The target was adenylate kinase from Pseudomonas, an enzyme that transfers phosphate between adenine nucleotides. Its site consisted of an exposed beta strand, the loop and helix that followed it, and part of a neighbouring helix.

Target sequence: MVVFVAGVHGVGKTYLCDRFSAQTGIMHSSASSLIKRERQSASWESNKLVSDIDANQVALTKAVNRLTEKNTNLLLDGHFVLKDQNGLLIEVDESIFKELSLSAIVLIEAPTEIVRSRLLSRDSNSLAGDISNFQNTEKTRATYISKILNVPLFVLNQPSEQIFQATINHLLKVN

The starting design, a 67-residue minibinder: PIWLEVIIRGYIFHFYSERTSDGKGWFARIRFINGPGYHEKDITKDDITEVNLLTKVFTYMERVAAQ

Co-folded model of the target and the binder:
């Protein structure tokens, strides 16, 4: 089963996923890391693909399918909405999510000021922009994707490690 | 405090919980929101862990959404 964990940068989703994986042995990967590694592999043939968008979809689907062979569980973190260099919010195409065979979606949120503080402490030059709009857009997209996939959506505000782990264990039918 | 929103098969659940004032248990509130209808359930339980409370609440939500 694949559980998709979303949230804007600064909500702490990667930390929560890493802690869960360390304690349970269940695999955690980020979508961006899987795409990067798959496209950098010796067997990757980019000249057969039409665009970078197509290449990323193929790479992610290929990596996730390989990782979930033999019914292996995966905690996959990523985004429903991305920000381009001009600050414009870009929706990730829904066809990507249809191909991943997600079992559930977990969205991590936090108050705008906490997200802003975390982004600035990681990179003092970070633009904290309109974080409230970014989180709202991410939630709206997560809700839409959960509906079209007919999978549960769990929205967690500033969860403790224990709350996050209980949620993931429930969704993976573990414990 | 614990704050959750859960959406299953178009049903929206809001969940809140906190330790009781004496620290011996948990207060929990589950709001089921579905169209114009609305349902609220309050629970106080002693001698329960946070994880066991959540497991019971999640199981309840799934049963309601499956009807």
């Amino acid at each position: 089963m694949v559980v998709f964990v979303a949230g804007v940068h600064g909500v702490g989703k990667t930390y929560l996923c890493d802690r869960f994986s360390a304690q349970t042995g269940i695999m955690h990967s980020s979508a961006s890391s899987l795409i990067k590694r798959e496209r950098q592999s010796a067997s990757w043939e980019s000249n057969k693909l039409v665009s970078d968008i197509d290449a990323n979809q193929v790479a992610l689907t290929k990596a996730v399918n390989r990782l979930t062979e033999k019914n292996t569980n995966l905690l996959l973190d990523g985004h429903f909405v991305l920000k381009d260099q001009n600050g414009l919010l870009i929706e990730v195409d829904e066809s990507i999510f249809k191909e991943l065979s997600l079992s559930a979606i977990v969205l991590i949120e936090a108050p705008t000021e906490i997200v802003r503080s975390r982004l600035l402490s990681r990179d003092s030059n970070s633009l904290a922009g309109d974080i409230s709009n970014f989180q709202n857009t991410e939630k709206t997209r997560a809700t839409y994707i959960s509906k079209i996939l007919n999978v549960p959506l769990f929205v967690l505000n500033q969860p403790s490690e224990q709350i996050f782990q209980a949620t993931i264990n429930h969704l993976l039918k573990v414990n | 405090p614990i704050w959750l929103e859960v959406i299953i098969r178009g049903y929206i659940f809001h969940f809140y919980s906190e330790r009781t004032s004496d620290g011996k248990g948990w207060f929990a509130r589950i709001r089921f929101i579905n169209g114009p209808g609305y349902h609220e359930k309050d629970i106080t339980k002693d001698d329960i862990t946070e994880v066991n409370l959540l497991t019971k609440v999640f199981t309840y939500m799934e049963r309601v959404a499956a009807q």

The binder's first strand paired with the target's strand through backbone hydrogen bonds to Leu153 and Val155. Its helix lay against the target helix bearing Ile163, Ala166, Thr167 and His170. All structures and binding outcomes here were predicted by a computer model, not measured. Each candidate was made from the best design so far, the incumbent, and compared with it.

The first candidate carried F58P, in the binder's helix, where Phe58 had rested against the target's Phe154, Thr167 and His170. It was a far poorer predicted binder, and the model could not place it reliably. Proline removes the aromatic ring and lacks the backbone NH that a helix uses for hydrogen bonding, so it probably disturbed both packing and fold.

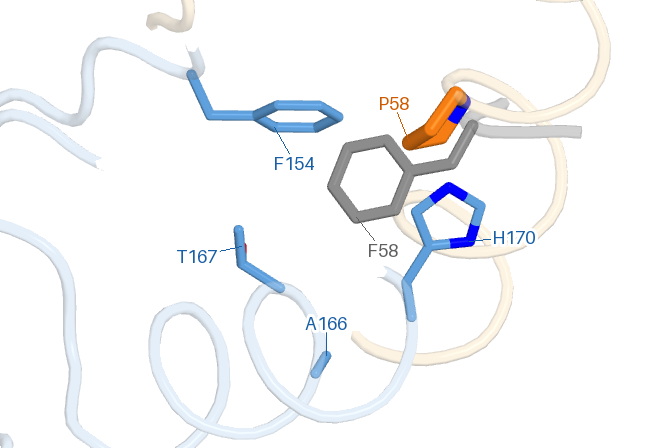
F58P, with the old side chain in gray, the new one in orange, and target Phe154, Ala166, Thr167 and His170 in blue. In every panel, a dashed line is a polar contact in that particular model; only those that persist from model to model count as bonds in the text.

I8E+L54A changed the binder's Ile8, a strand residue that grazed target Pro152, and Leu54, a helix residue lying against target Ile163. Predicted affinity was much lower. Glu8 settled against Pro152, but Ala54 hardly reached Ile163, and new contacts elsewhere did not compensate. Either the lost hydrophobic bulk in the helix or the new charge in the strand could have been responsible.

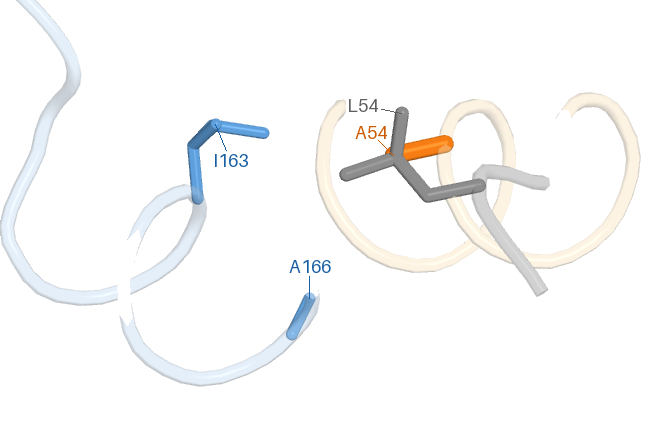
L54A beside the target's Ile163 and Ala166.

Farther along the binder's helix, E62L replaced a glutamate that was hydrogen-bonded to target His170. The result was a large predicted loss. Leu62 touched the target's His170 and Val174, but its hydrocarbon side chain could not form the bond. This suggested that a polar partner for the histidine was worth more than extra nonpolar contact.

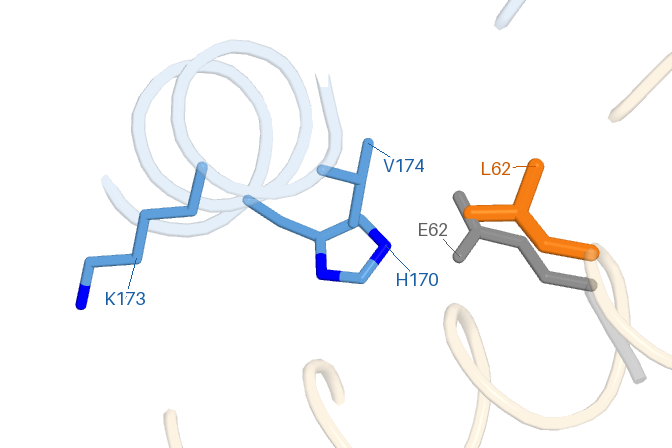
E62L with target His170, Lys173 and Val174.

In E5I+R9L, the binder gave up strand residue Glu5, which formed a salt bridge with target Lys139 and lay against Val155, and loop residue Arg9, which skimmed target Asn150. By the model, this candidate was less likely to bind. Ile5 kept the packing and backbone hydrogen bond with Val155 but lost the salt bridge, while Leu9 remained peripheral. Both edits traded a charge for a hydrophobic group, and their effects could not be separated.

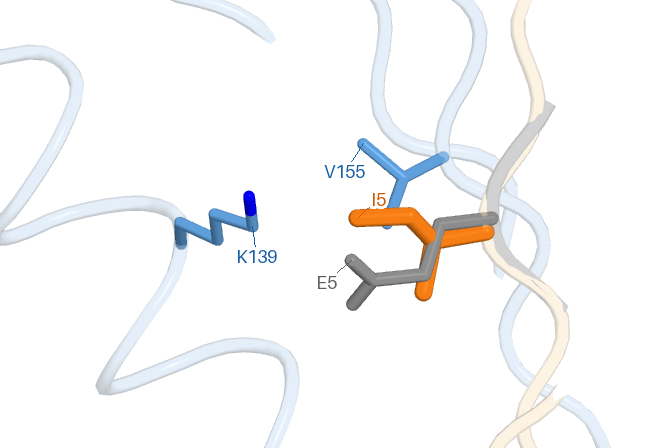
E5I near the target's Lys139 and Val155.

V6F enlarged the binder strand residue that leaned on target Phe154. Predicted affinity was about the same. Phe6 still met Phe154, while binder Glu62 gained a contact with target Val174 and binder Ile2 lost one with Ile163. There seemed to be room for a ring, but no reward for it.

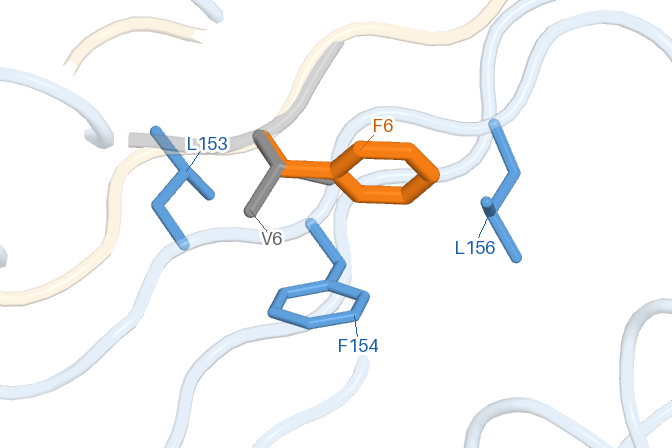
V6F against target Leu153, Phe154 and Leu156.

K24R exchanged one positive residue for another in a binder loop, where Lys24 had no lasting contact with the target. The candidate was about as likely to bind, by the model. Arg24 found no stable partner either, as might be expected of a conservative edit away from the interface.

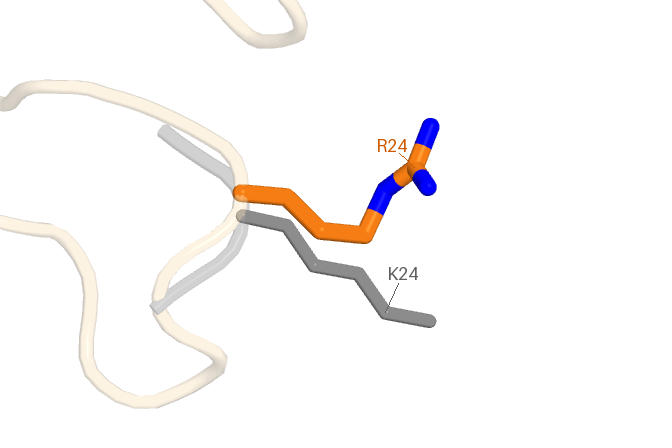
K24R, with no target residue near enough to be drawn.

E50L removed a charge from the binder's helix, where Glu50 touched target Ile163. It brought no real predicted gain or loss. Leu50 lay against target Gln162 instead, apparently trading one contact for another of similar value.

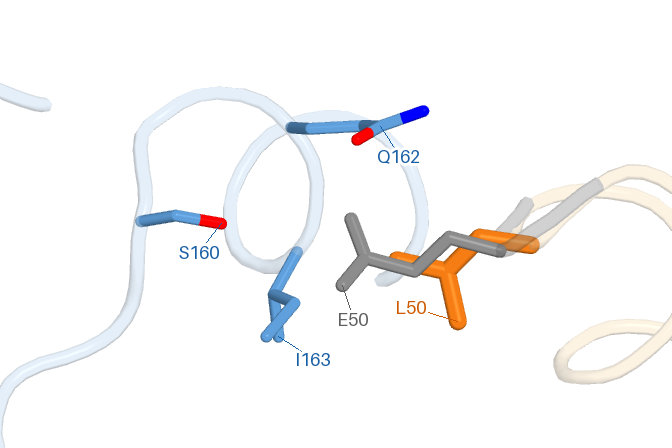
E50L beside the target's Ser160, Gln162 and Ile163.

With the starting design still the incumbent, L54M altered the binder leucine that met target Ile163. This was a better predicted binder and became the incumbent. Met54 kept that contact, and two hydrogen bonds appeared elsewhere: one between the backbones of binder Trp3 and target Asn157, the other between binder Glu50 and target Ser160. Methionine's flexible, unbranched chain may have let the two surfaces settle together more closely.

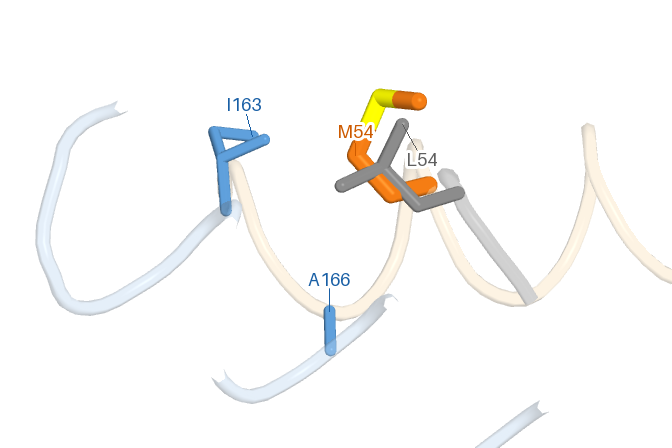
L54M with target Ile163 and Ala166.

L4Q+S21P changed the binder's Leu4, which sat in the strand against target Leu156, and Ser21, a loop residue with no consistent target partner. Predicted affinity was higher, and both edits joined L54M in the incumbent. Gln4 touched the target's Leu156 and Asn157 and hydrogen-bonded to the Asn157 backbone, while binder Trp3 lost its bond there. Binder Ile2 shifted from target Ile163 to Asn157 and Gln158. Glutamine's ability to pack while offering an amide was a plausible cause, but Pro21, though also clear of the target, might have helped by stiffening its loop.

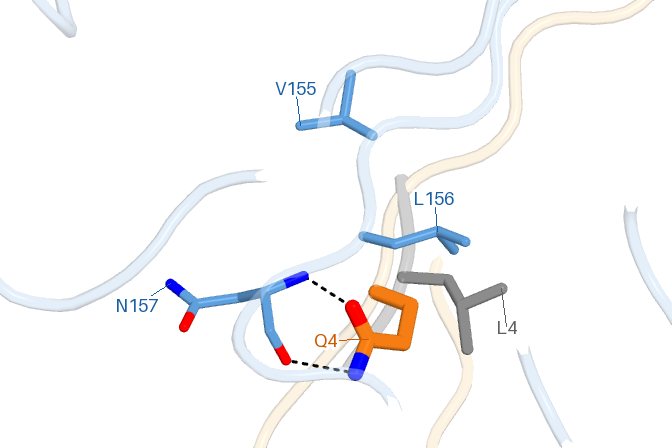
L4Q alongside the target's Val155, Leu156 and Asn157.

E5D shortened the binder's acidic partner for target Lys139 by one carbon. Predicted binding held steady. Asp5 preserved the salt bridge and the backbone bond to target Val155, so the exact reach of the acid seemed unimportant.

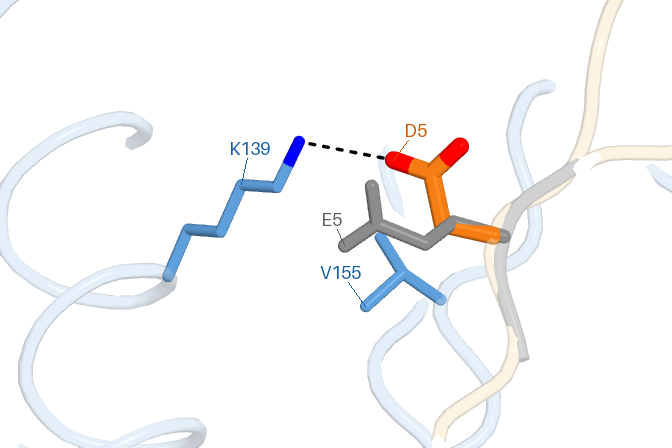
E5D with target Lys139 and Val155.

I8R put a long, positive side chain in place of the binder's Ile8, which only brushed target Pro152. The model found this candidate far less likely to bind and gave it no dependable placement. So light a contact did not explain the loss. Isoleucine may instead have supported the binder's own strand or fold, which would also fit the result of I8E+L54A.

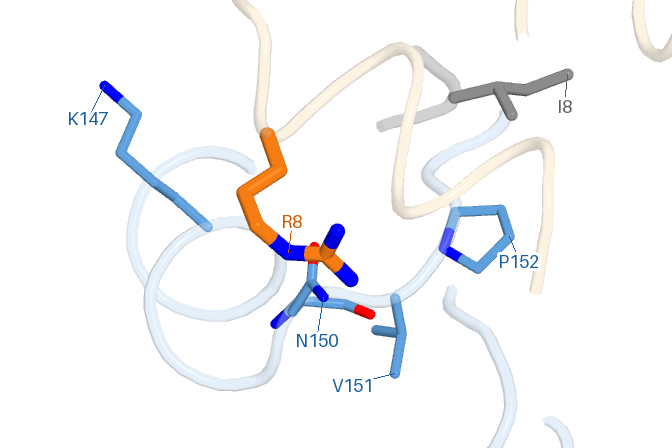
I8R laid onto the earlier design's pose, near target Lys147, Asn150, Val151 and Pro152.

E50K+F58Y made two changes in the binder's helix. Glu50 had bonded to target Ser160 and touched Gln162 and Ile163, while Phe58 had nestled among target Phe154, Ala166, Thr167 and His170. The pair made a poorer predicted binder. Lys50 kept its packing but lost the Ser160 bond, and Tyr58 gained a hydrogen bond to Thr167 but lost touch with Ala166. The cost could have come from reversing the charge or from accommodating the hydroxyl.

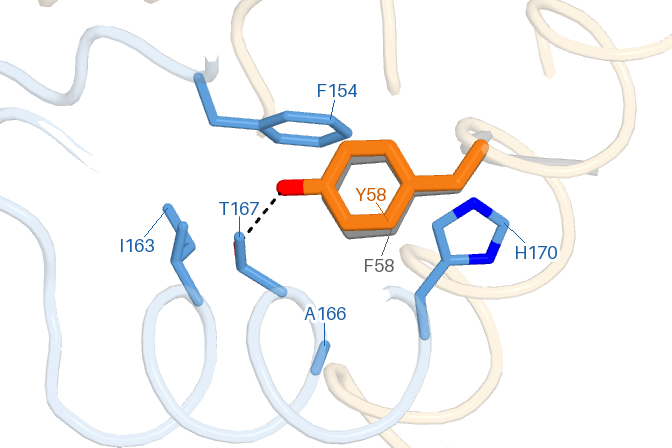
F58Y among the target's Phe154, Ile163, Ala166, Thr167 and His170.

V51E introduced an acid where the binder's helix met target Gln162 and Ala166. Predicted affinity hardly moved. Glu51 retained both contacts and added hydrogen bonds to the target's Asn169 and, through backbone, Gln162. Polar groups must give up water to pair with each other, which may be why the additions brought no net benefit.

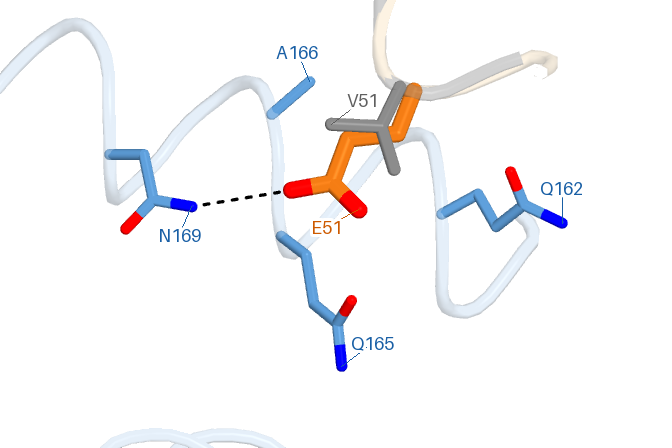
V51E with target Gln162, Gln165, Ala166 and Asn169.

Q4T replaced the binder glutamine that lay along target Leu156 and bonded to the backbone of Asn157. A large predicted loss followed. Thr4 made only glancing contact with Val155 and Leu156, and binder Ile2 and Glu50 also lost contacts. Threonine is polar too, but was probably too short to reach Asn157. Because Pro21 was still present, this candidate showed that Gln4 mattered to the prediction in its own right.

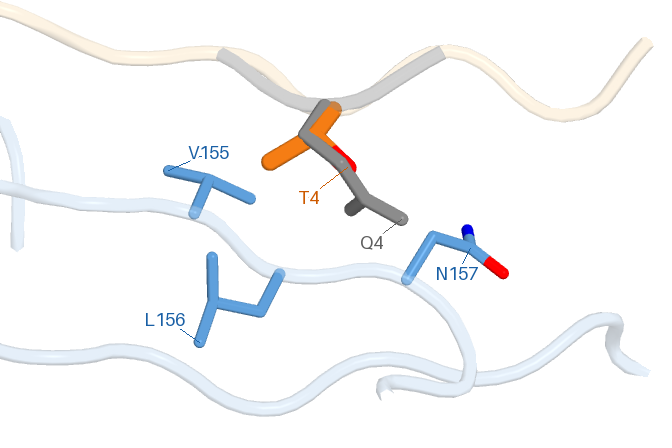
Q4T beside target Val155, Leu156 and Asn157.

E5Q+E50Q turned two binder acids into amides: Glu5, the partner of target Lys139, and Glu50, the partner of target Ser160. The candidate was a comparable predicted binder. Gln5 lost the salt bridge but kept the backbone bond to target Val155, while Gln50 kept the Ser160 bond and, like binder Val51, gained a backbone hydrogen bond with target Gln162. Either the salt bridge was dispensable or the new bonds offset its loss.

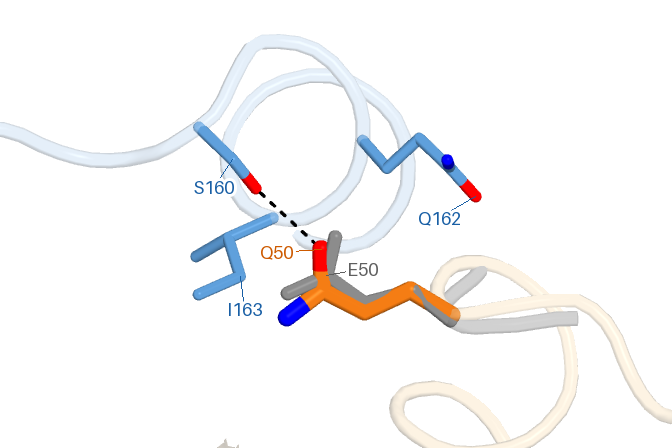
E50Q near the target's Ser160, Gln162 and Ile163.

M54Y+F58I moved the aromatic ring one turn along the binder's helix. In the incumbent, Met54 touched target Ile163 and Ala166, and Phe58 touched Phe154, Ala166, Thr167 and His170. Predicted affinity stayed roughly level. Tyr54 kept methionine's contacts and hydrogen-bonded to Thr167, whereas Ile58 reached only Phe154 and His170. The larger residue appeared to cover ground that the smaller one had vacated.

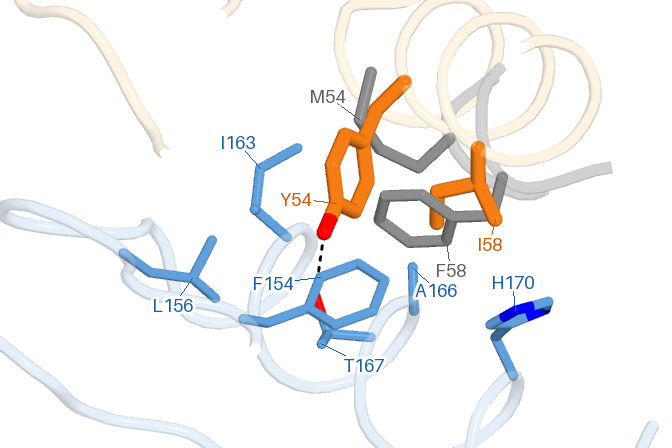
M54Y+F58I with target Phe154, Leu156, Ile163, Ala166, Thr167 and His170.

V6F+I7F placed adjacent rings in the binder's strand, where Val6 met target Phe154 and Ile7 lay against and paired with target Leu153. This candidate was much less likely to bind, by the model. Yet Phe7 kept both interactions with Leu153, and Phe6 reached Leu156 as well as Phe154, so the contacts offered no explanation. Since V6F had been tolerated alone, suspicion fell on I7F or on the combination, although that earlier comparison used a different incumbent.

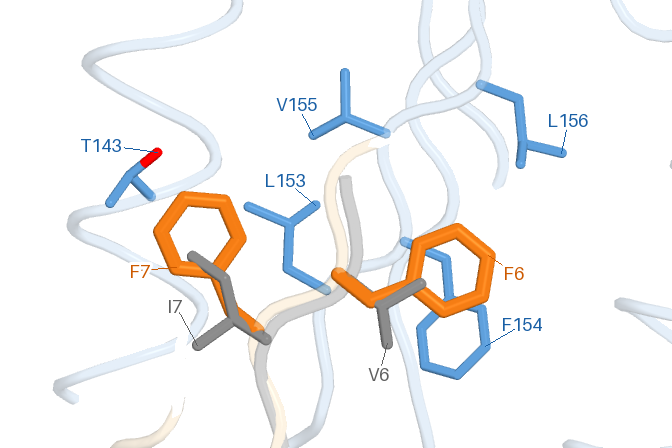
V6F+I7F against the target's Thr143 and Leu153 through Leu156.

E5S+E62K replaced the binder's Glu5, salt-bridged to target Lys139, and Glu62, hydrogen-bonded to target His170. Predicted affinity was lower. Ser5 kept the backbone bond to target Val155 and Lys62 still touched His170, but both polar side-chain links were gone. The result agreed with E62L in suggesting that the histidine bond mattered, though either edit could have contributed.

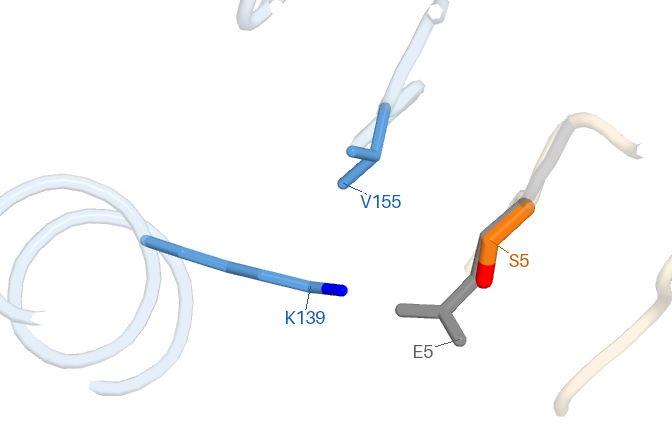
E5S with the target's Lys139 and Val155.

The best design overall carried L4Q+S21P+L54M. It was a far better predicted binder than the starting design, and its interface was modelled with confidence.

Its sequence: PIWQEVIIRGYIFHFYSERTPDGKGWFARIRFINGPGYHEKDITKDDITEVNLMTKVFTYMERVAAQ

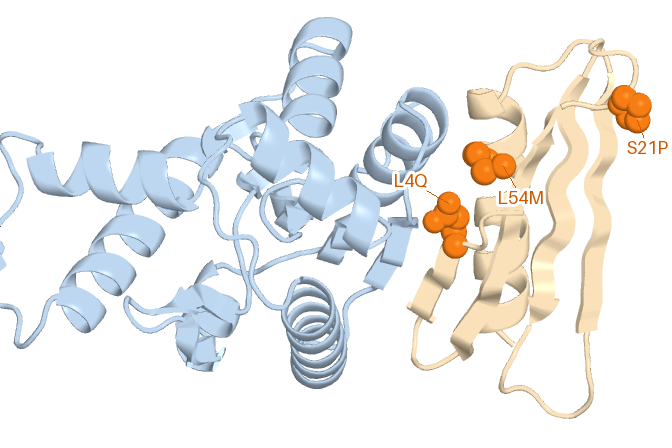
The whole final complex, with the target in pale blue, the binder in pale orange and the side chains changed by L4Q+S21P+L54M as orange spheres.

Against this target, the predictions favored a binder strand whose residues 5 and 7 paired with the backbone of target Val155 and Leu153. At binder position 4 they preferred glutamine, long enough to lie on target Leu156 and bond to the Asn157 backbone. They accepted valine or phenylalanine at 6 and favored keeping isoleucine at 7 and 8. Either acid served at 5, opposite target Lys139, and glutamine was tolerated there alongside E50Q.

On the binder's helix, the predictions favored substantial hydrophobic side chains at 54 and 58, with methionine over target Ile163 and Ala166 and phenylalanine against Phe154, Thr167 and His170. A tyrosine and isoleucine pair did about as well. Glutamate was preferred at binder position 62 as a hydrogen-bond partner for His170, while 50 and 51 were more permissive. The binder changes to avoid were proline at 58, leucine at 62, threonine at 4, arginine at 8, and rings at 6 and 7 together. Alanine at 54, glutamate at 8, isoleucine or serine at 5, leucine at 9, tyrosine at 58 and lysine at 50 or 62 also warranted caution, though their predicted losses came only from paired edits.